Target: site-specific integrase from Clostridium, possibly one domain of it: MAAVRLPLPRAIPNTPTRKKEKHIVTKEQMGKILERFPFGHSCYLPLLLAYRCGLRLGETFAITWEDINFEDKTLNINKQVQYNDKHWYFTDTKYKSDRVIDIDDFILNILKKYKTQQLKDKIYYGEHYTKLRVNDKKQINEIEGSEIHLVNIRENGTYIQPRVMQHCFRIIHYKLGYEKLDYHSLRHTHTTMLLSAGANIKAVQERLGHKKLDITLDVYTHVTDEMRKKTLEILNKNIN
Starting binder, a 74-residue minibinder: MTPDELVARLNRLVEFFEDDYGDDLDIYNREMLAQLRRLERFVRHARREEPDPGFDELLRRIRRLRRRLERRMR

A model of the two together, with the target as the first chain:
């Protein structure tokens, strides 16, 4: 079979970036992912926080134990982490999207389990346990500044860099066969699940820290059409 | 805790580090290298307290990770 050769001129782009296809992570897929990255793995809790709380990547790795109110069952999202000049540091949330969100009992129980385990680990490792700090430049380090109590740390107290999630999704792609999933797929799944369950669109926007209405509206329009079809099915079945 | 139980626990921790450093991750820096050195010191301490072949294997794995990271930082 002879290959077709066409001398195509190079297109000069002046077009907007096309939308990426957004993928839903199914319950079965999430189960297999968490089997591969079990409790204690660097990626376990970040995956769950994205899936059940809708956090941005930088927000997830910036959470401290002081940001969680176990009595009120809330999470205060007030900062993110960013990489610059070979270091990670705290910065403001993207677009000033600070917010307090409610967290479900499943995540709350996992967080309690992690907090308890970290206290045991601190005793177990003793002088070999890493204490993380933040300096006046907001740089996360082990040497200077105020002690910080990050939620997402390794067993020996060491910092987990957010970039581990890149490798996490490469494993998901190549070992589990879920080729189109990325970190954003978890946030998208969270948004879709809430809107499909009838959550108020404004409340979902605030929970996710969306400054752009159109992102949530695209998902809402799809969900609304499904709900209209369901309503008609009910009318058709129940009208004599 | 028995040496066998400690070895099993530390094997899991090293396995998680190995996952974090995969072939195509650009995650190493001086802080990550310091984390590996700290882990190496802890395993050496545990080996001095109660020698076990499992600690020798752990140290080989940690050193391999550390040297791989050092080469990528050059």
């Amino acid at each position: 079979m002879a290959a077709v050769r066409l001398p195509l001129p190079r297109a000069i782009p002046n077009t907007p970036t096309r939308k990426k296809e957004k993928h839903i992570v199914t319950k079965e897929q999430m189960g297999k992912i968490l089997e591969r990255f079990p409790f204690g793995h660097s990626c376990y809790l970040p995956l769950l926080l994205a899936y059940r709380c809708g956090l941005r990547l930088g927000e997830t790795f910036a959470i401290t134990w002081e940001d969680i109110n176990f009595e009120d069952k809330t999470l205060n999202i007030n900062k993110q982490v960013q990489y610059n000049d070979k270091h990670w540091y705290f910065t403001d949330t993207k677009y000033k999207s600070d917010r307090v969100i409610d967290i479900d009992d499943f995540i709350l129980n996992i967080l309690k389990k992690y907090k308890t385990q970290q206290l045991k680990d601190k005793i177990y490792y003793g002088e070999h346990y890493t204490k993380l700090r933040v300096n006046d430049k907001k740089q996360i380090n082990e040497i200077e500044g105020s002690e910080i109590h990050l939620v997402n740390i390794r067993e020996n107290g060491t910092y987990i860099q957010p970039r581990v999630m890149q490798h996490c999704f490469r494993i998901i792609h190549y070992k589990l066969g879920y080729e189109k999933l990325d970190y954003h797929s978890l946030r998208h799944t969270h948004t879709t699940m809430l809107l499909s369950a009838g959550a108020n669109i404004k409340a979902v926007q605030e929970r996710l820290g969306h400054k752009k209405l159109d992102i949530t509206l695209d998902v809402y329009t799809h969900v609304t059409d499904e709900m209209r079809k369901k309503t008609l099915e009910i009318l058709n079945k129940n009208i004599n | 805790m028995t040496p066998d139980e400690l070895v099993a626990r530390l094997n899991r921790l090293v396995e998680f580090f190995e996952d974090d450093y995969g072939d195509d991750l650009d995650i190493y820096n001086r802080e990550m290298l310091a984390q590996l050195r700290r882990l190496e010191r802890f395993v050496r301490h545990a080996r001095r307290e109660e020698p076990d072949p499992g600690f020798d294997e752990l140290l080989r794995r940690i050193r391999r990770l550390r040297r791989r990271l050092e080469r990528r930082m050059r």

Everything said here about structure and binding is computed; none of it has been measured.

## Asp23Gly

Asp23 sits in the loop between the binder's first two helices, where it makes only slight contact with the target's His167. The edit, Asp23Gly, removes both the side chain and its negative charge.

A change is made to the binder here, and the predicted outcome for binding is a large improvement. Asp23Gly is carried forward.

Gly23 has no lasting contact of its own, but the modelled pose shifts. The binder's Tyr28 now packs against His167, and Gln35 packs on the target's Arg154 and hydrogen-bonds to Asn156. In exchange, Phe17 leaves Arg154, and Asp19 and Asp20 lose hydrogen bonds to His41 and Ser42. Glycine is the most flexible residue, so the likely benefit is a loop that lets the helices settle differently.

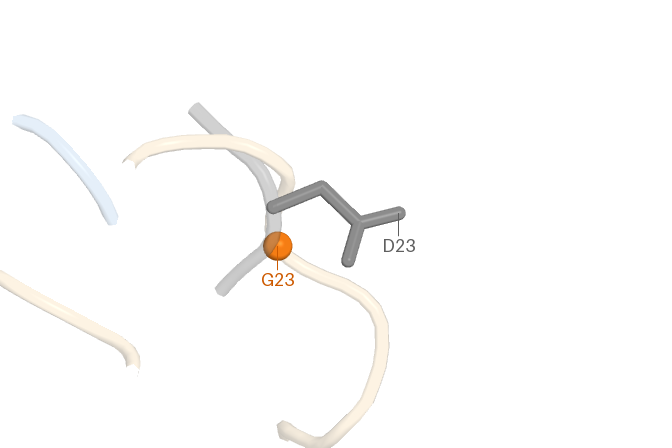
Close-up of Asp23Gly, with the old side chain in gray and the new residue in orange; no target residue (blue elsewhere) lies close enough to be drawn. These views use one predicted model apiece and draw its polar contacts as dashes; the description keeps to bonds found in a majority of the models.

## Asp20Glu

Asp20, on the binder's helix 1, forms a salt bridge with the target's Arg36 and a hydrogen bond with His41. Asp20Glu keeps the negative charge and lengthens the side chain by one carbon.

With glutamate at position 20, the binder's predicted affinity slips badly. The edit is dropped.

The model finds no pose it can trust for this variant, so there are no new contacts to read. Since the charge is unchanged, the extra length is the likely problem: this spot seems to suit a short acid.

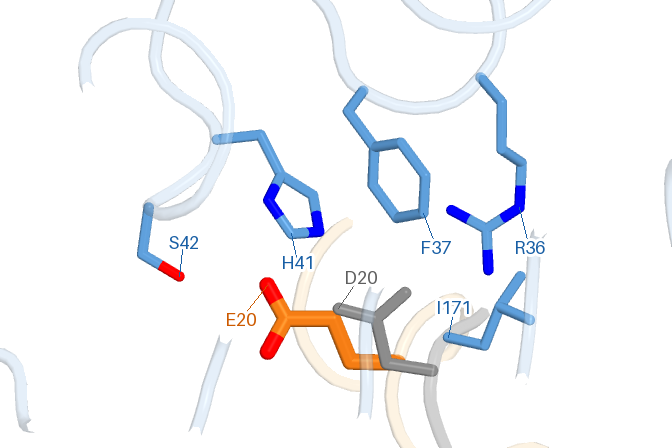
Close-up of Asp20Glu, the variant laid onto the earlier design's pose, with the target's Arg36, Phe37, His41, Ser42 and Ile171.

## Leu13Val and Glu31Leu

Two edits come together. Leu13, on helix 1, lightly touches the target's Tyr125 and Glu155, and Leu13Val trims it. Glu31, on helix 2, holds a salt bridge with Arg154 and a hydrogen bond with Gln161, and Glu31Leu replaces that acid with a greasy side chain.

Honestly, the double mutant looks like a big step backward in predicted binding. The best design so far keeps Leu13 and Glu31.

Again no reliable pose emerges. Leucine cannot form a salt bridge with an arginine, which may account for much of the loss, but the pair was never split, so neither edit can be blamed alone.

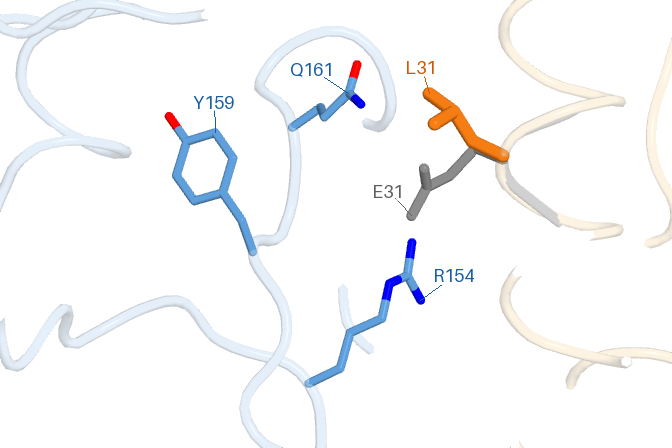
Close-up of Glu31Leu, the variant laid onto the earlier design's pose, with the target's Arg154, Tyr159 and Gln161.

## Leu25Glu

Leu25 opens helix 2 and packs on the target's Gln166 and His167. Leu25Glu swaps this greasy side chain for a charged one.

The Leu25Glu variant is predicted to bind the target more avidly than the best design so far, and it takes that place.

Glu25 makes no steady contact itself. Elsewhere, Asp19 regains its hydrogen bond to His41 and packs there, Asp20 regains its bond to Ser42, and Gln35 stops packing on Arg154. Leucine's neighbors here are polar, so losing it may cost little, and the gains on helix 1 may matter more.

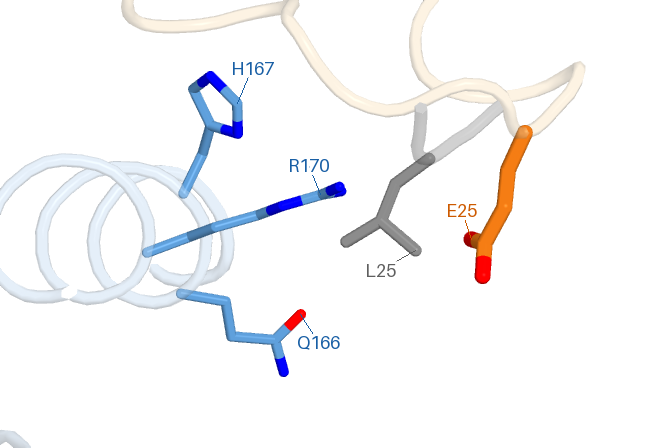
Close-up of Leu25Glu, with the target's Gln166, His167 and Arg170.

## Ile27Leu

Ile27, on helix 2, grazes the target's Tyr83 and Arg163. Ile27Leu keeps the size and greasiness and changes only where the side chain branches.

A change is made to the binder at a lightly used position, and the computed outcome for binding is a decline. Ile27 stays.

Leu27 grazes Gln161 and Arg163 instead. The pose moves: Arg9 reaches Tyr125, Arg12 forms a salt bridge with Glu155 and Phe17 packs on Arg154, while Leu13 leaves Glu155, Tyr21 leaves Arg154 and Tyr28 leaves Arg163. With size and polarity matched, side-chain shape is the likeliest cause, though the mixed contacts do not settle it.

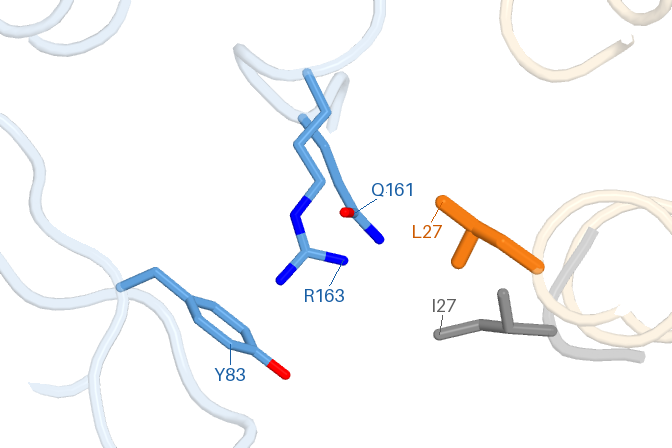
Close-up of Ile27Leu, with the target's Tyr83, Gln161 and Arg163.

## Arg68Glu

Arg68 lies on helix 3 and has no steady contact with the target. Arg68Glu reverses its charge.

Where Arg68Glu is made, this binder's predicted affinity slips, and the edit is not kept.

Glu68 does not contact the target either. Tyr21 no longer packs on Arg154, nor Tyr28 on Arg163, but both residues are on other helices, and the contacts do not explain how a change at position 68 would cause this.

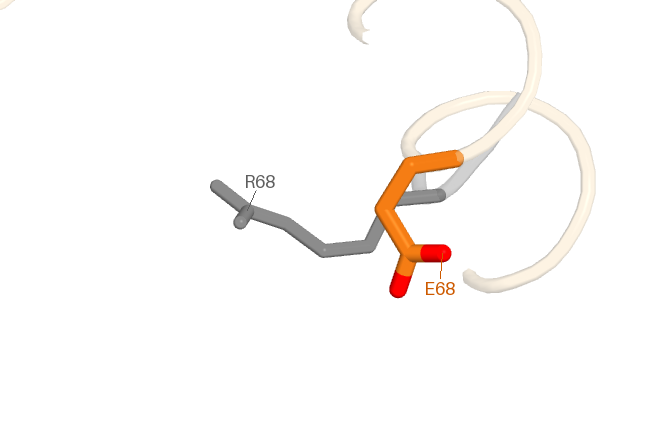
Close-up of Arg68Glu, the old binder laid onto the new pose; no target residue lies close enough to be drawn.

## Met1Pro and Glu25Pro

Met1, at the binder's start, packs on the target's Tyr124. Glu25, at the head of helix 2, has no steady contact. Both become proline.

Honestly, the Met1Pro and Glu25Pro mutant looks like an improvement in predicted binding. Both prolines are carried forward.

Pro1 still packs on Tyr124, and Pro25 touches nothing steadily. With the pose shifted, Glu5 hydrogen-bonds to Tyr124, and Arg9 packs on and hydrogen-bonds to Tyr125. Arg9 gives up its salt bridge with Asp121, Leu13 its packing on Glu155, and Tyr21 its hydrogen bond to Arg154. Proline is generally well tolerated at the start of a helix, which may help at position 25, but the two edits cannot be separated.

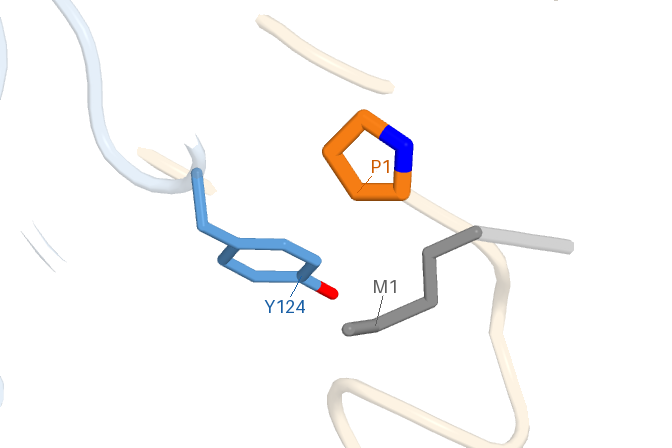
Close-up of Met1Pro, the old binder laid onto the new pose, with the target's Tyr124.

## Glu5Ser

Glu5, on helix 1, hydrogen-bonds to the target's Tyr124. Glu5Ser leaves a polar but much shorter, uncharged side chain.

The Glu5Ser variant is predicted to bind the target far less avidly than the best design so far, which keeps Glu5.

Ser5 has no steady contact. Pro1 comes away from Tyr124, and Arg9 loses Tyr125 but recovers its salt bridge with Asp121. Leu13 gains packing on Asn156, and Gln35 a hydrogen bond to Arg154. Serine is probably too short to replace glutamate at Tyr124, and the new contacts do not appear to compensate.

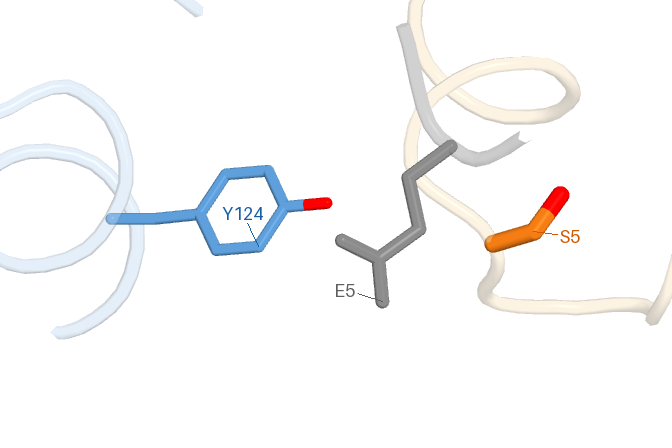
Close-up of Glu5Ser, with the target's Tyr124.

## Glu5Ser and Asp20Leu

Glu5Ser returns, joined by Asp20Leu. In the current pose Asp20 hydrogen-bonds to the target's Ser42, forms a salt bridge with Arg154 and packs on Val164. Leucine could keep only the packing.

A change is made to the binder at two helix 1 positions, and the predicted outcome for binding is a steep decline. Neither edit is kept.

No dependable pose is found. Losing a negative charge beside Arg154 is a plausible part of the harm, but Glu5Ser already does badly by itself, so the share due to Asp20Leu is unknown.

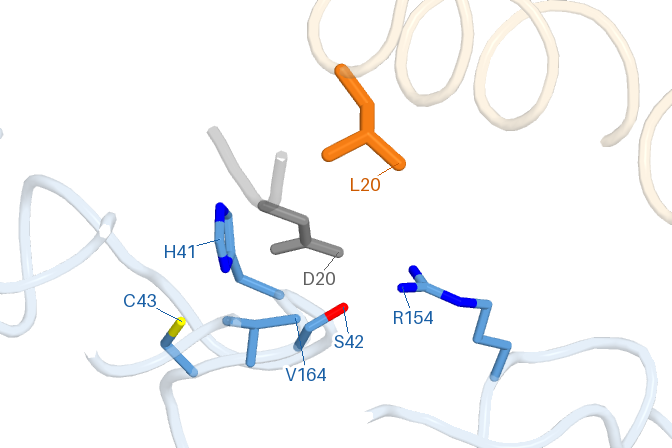
Close-up of Asp20Leu, the variant laid onto the earlier design's pose, with the target's His41, Ser42, Cys43, Arg154 and Val164.

## Arg9His, Phe17Met and Asp24Ser

Three edits arrive together. Arg9 packs on the target's Tyr124, Tyr125 and Glu155, with a hydrogen bond to Tyr125 and a salt bridge to Glu155. Phe17 packs on Arg154. Asp24, in the loop, lightly touches Arg163.

Where these three edits are made, the binder's modelled affinity slips a long way. All three are dropped.

His9 keeps a hydrogen bond and packing with Glu155 but loses both tyrosines. Met17 has no steady contact, while Ser24 gains a hydrogen bond to His167. Glu5 and Leu6 also lose Tyr124, and Arg12 loses Glu155, while Phe16 gains Pro38 and Tyr28 gains Val164 and His167. Histidine is shorter than arginine and less reliably charged, which may weaken this end of the interface, though the trio hides each edit's share.

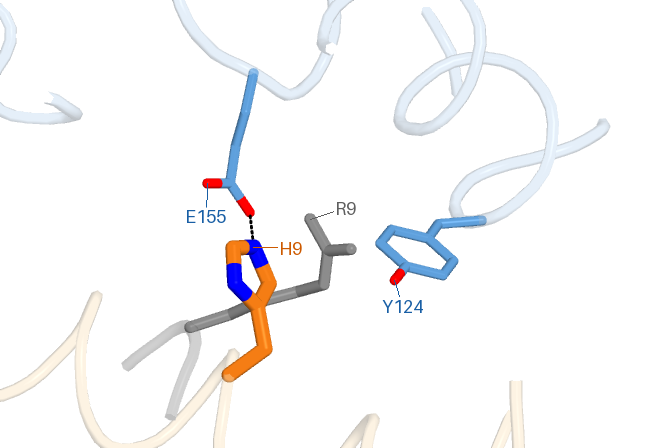
Close-up of Arg9His, the old binder laid onto the new pose, with the target's Tyr124 and Glu155.

## Ile27Leu, on the updated binder

The same swap is made again, now with prolines at positions 1 and 25. Here Ile27 packs on the target's Arg163.

Honestly, the Ile27Leu mutant looks like a step backward in predicted binding, and isoleucine stays.

Leu27 only brushes Gln161, and Asp19 stops packing on Phe37. The isomers are equally greasy, so shape is again the likely difference.

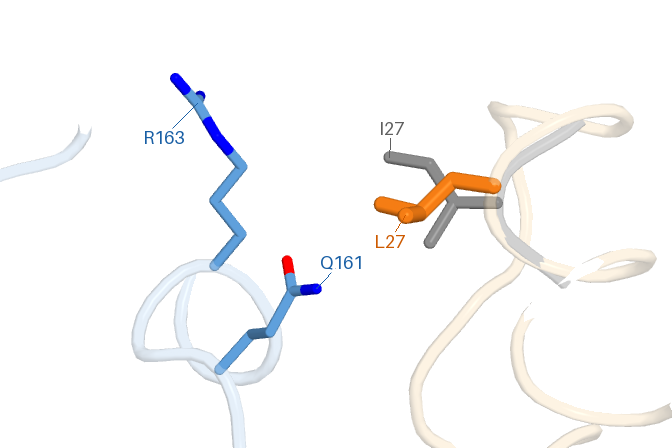
Close-up of Ile27Leu in the updated binder, with the target's Gln161 and Arg163.

## Phe42Ile

Phe42, on helix 2, packs against the target's Tyr124, Tyr125 and His128, a cluster of aromatic rings. Phe42Ile keeps a greasy side chain but removes the ring.

The Phe42Ile variant is predicted to bind the target far less avidly than the best design so far, so Phe42 remains.

The model offers no trustworthy pose. Isoleucine is smaller and cannot stack as a ring can, which probably leaves the aromatic cluster poorly filled.

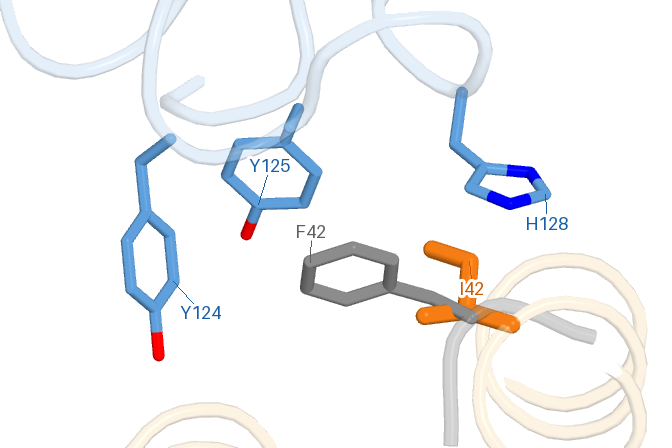
Close-up of Phe42Ile, with the target's Tyr124, Tyr125 and His128.

## Phe16Arg, Glu18Phe and His45Ser

On helix 1, Phe16 packs on the target's His41 and Glu18 lightly touches His167. On helix 2, His45 packs on His128. The edits are Phe16Arg, Glu18Phe and His45Ser.

A change is made to the binder at three positions, and the expected outcome for binding is an improvement. All three are carried forward.

Arg16 packs on Gly40 and hydrogen-bonds to its backbone. Phe18 packs on Pro7 and Pro9, and Ser45 both packs on and hydrogen-bonds to His128. Val14 also gains Leu6, Gly23 a backbone-to-backbone hydrogen bond with Ile12, and Asp24 a salt bridge with Arg170. Arg9 loses its packing on Glu155, Asp19 on Phe37 and Ile27 on Arg163. An aromatic ring suits prolines well, so Phe18 is a plausible contributor, but the gain belongs to the set.

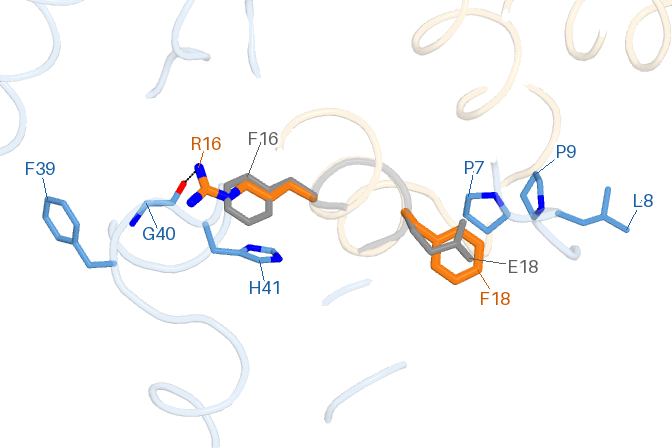
Close-up of Phe16Arg and Glu18Phe, the old binder laid onto the new pose, with the target's Pro7, Leu8, Pro9, Phe39, Gly40 and His41.

## Phe17Tyr

Phe17, on helix 1, packs on the target's Arg154. Phe17Tyr keeps the ring and adds a hydroxyl.

Where Phe17Tyr is made, this binder's predicted affinity is preserved. With no gain, the best design so far keeps Phe17.

Tyr17 still packs on Arg154 and adds a hydrogen bond to it. Val14 gains Pro7, and Met32 loses Leu6. The retained ring may explain why little changes.

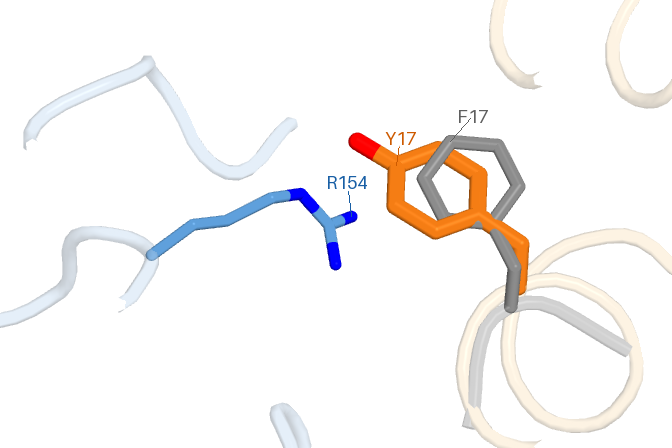
Close-up of Phe17Tyr, with the target's Arg154.

## Arg61Met

Arg61, on helix 3, packs on the target's Val4. Arg61Met exchanges a long charged side chain for a long greasy one.

Honestly, the Arg61Met mutant looks like a wash in predicted binding, and arginine stays.

Met61 packs on Met1 and Val4, Leu58 also reaches Met1, and Leu65 reaches Val4. These extra greasy contacts bring no predicted gain, and the contacts do not show why.

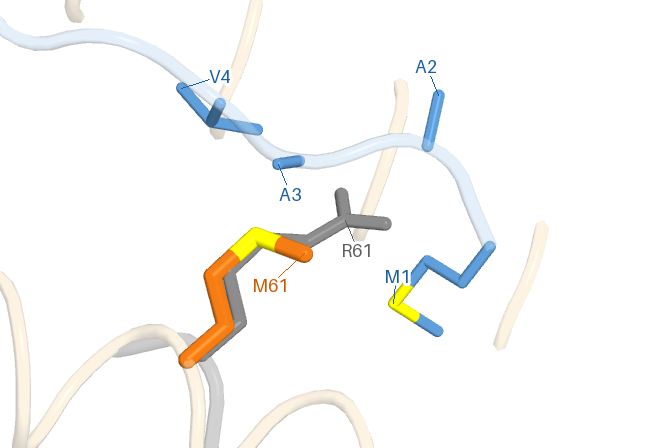
Close-up of Arg61Met, with the target's Met1, Ala2, Ala3 and Val4.

## The best design and what the target wants

The overall best is the candidate with Phe16Arg, Glu18Phe and His45Ser, which also carries Asp23Gly, Met1Pro and proline at position 25. It is predicted to bind far better than the starting binder: PTPDELVARLNRLVERFFDDYGGDPDIYNREMLAQLRRLERFVRSARREEPDPGFDELLRRIRRLRRRLERRMR

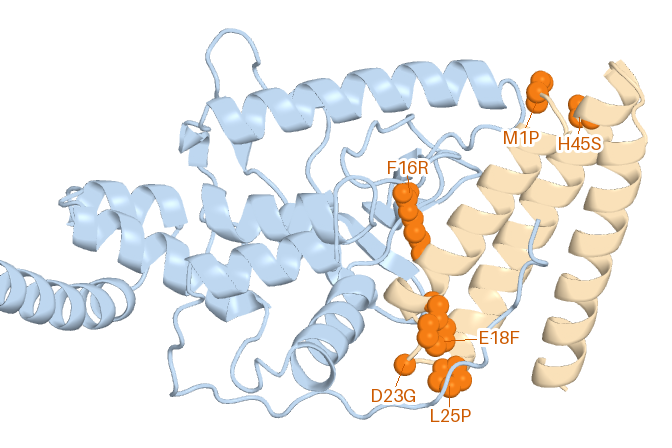
The whole final complex, target in pale blue and binder in pale orange, with side chains that differ from the start shown as orange spheres.

The predictions favor short acids on the binder facing the target's basic residues. In the final model Asp19 pairs with Arg36, Asp20 with Arg154 and Asp24 with Arg170. Position 20 has the clearest support, since even glutamate does poorly there.

Around the target's Tyr124 and Tyr125, the predictions favor Phe42 as an aromatic anchor and Glu5 as a long polar partner. Arg9 appears to help by also pairing with Glu155, though it was changed only alongside other edits. An aromatic at position 17 suits Arg154, with or without a hydroxyl.

The target's loop from Met1 to Ile12 offers a mostly greasy surface, which Val14, Phe18, Met32, Leu65 and Leu69 cover in the final model. Phe18 was tested only with Arg16 and Ser45, so its own value remains open.

Some positions matter without strong contacts. The predictions favor glycine at 23, isoleucine over leucine at 27 and arginine over glutamate at 68, while position 25 does well without a greasy side chain. What to avoid is shortening Glu5, lengthening Asp20 or taking the ring from Phe42. Removing Glu31's charge is also a risk, though that was seen only in a pair.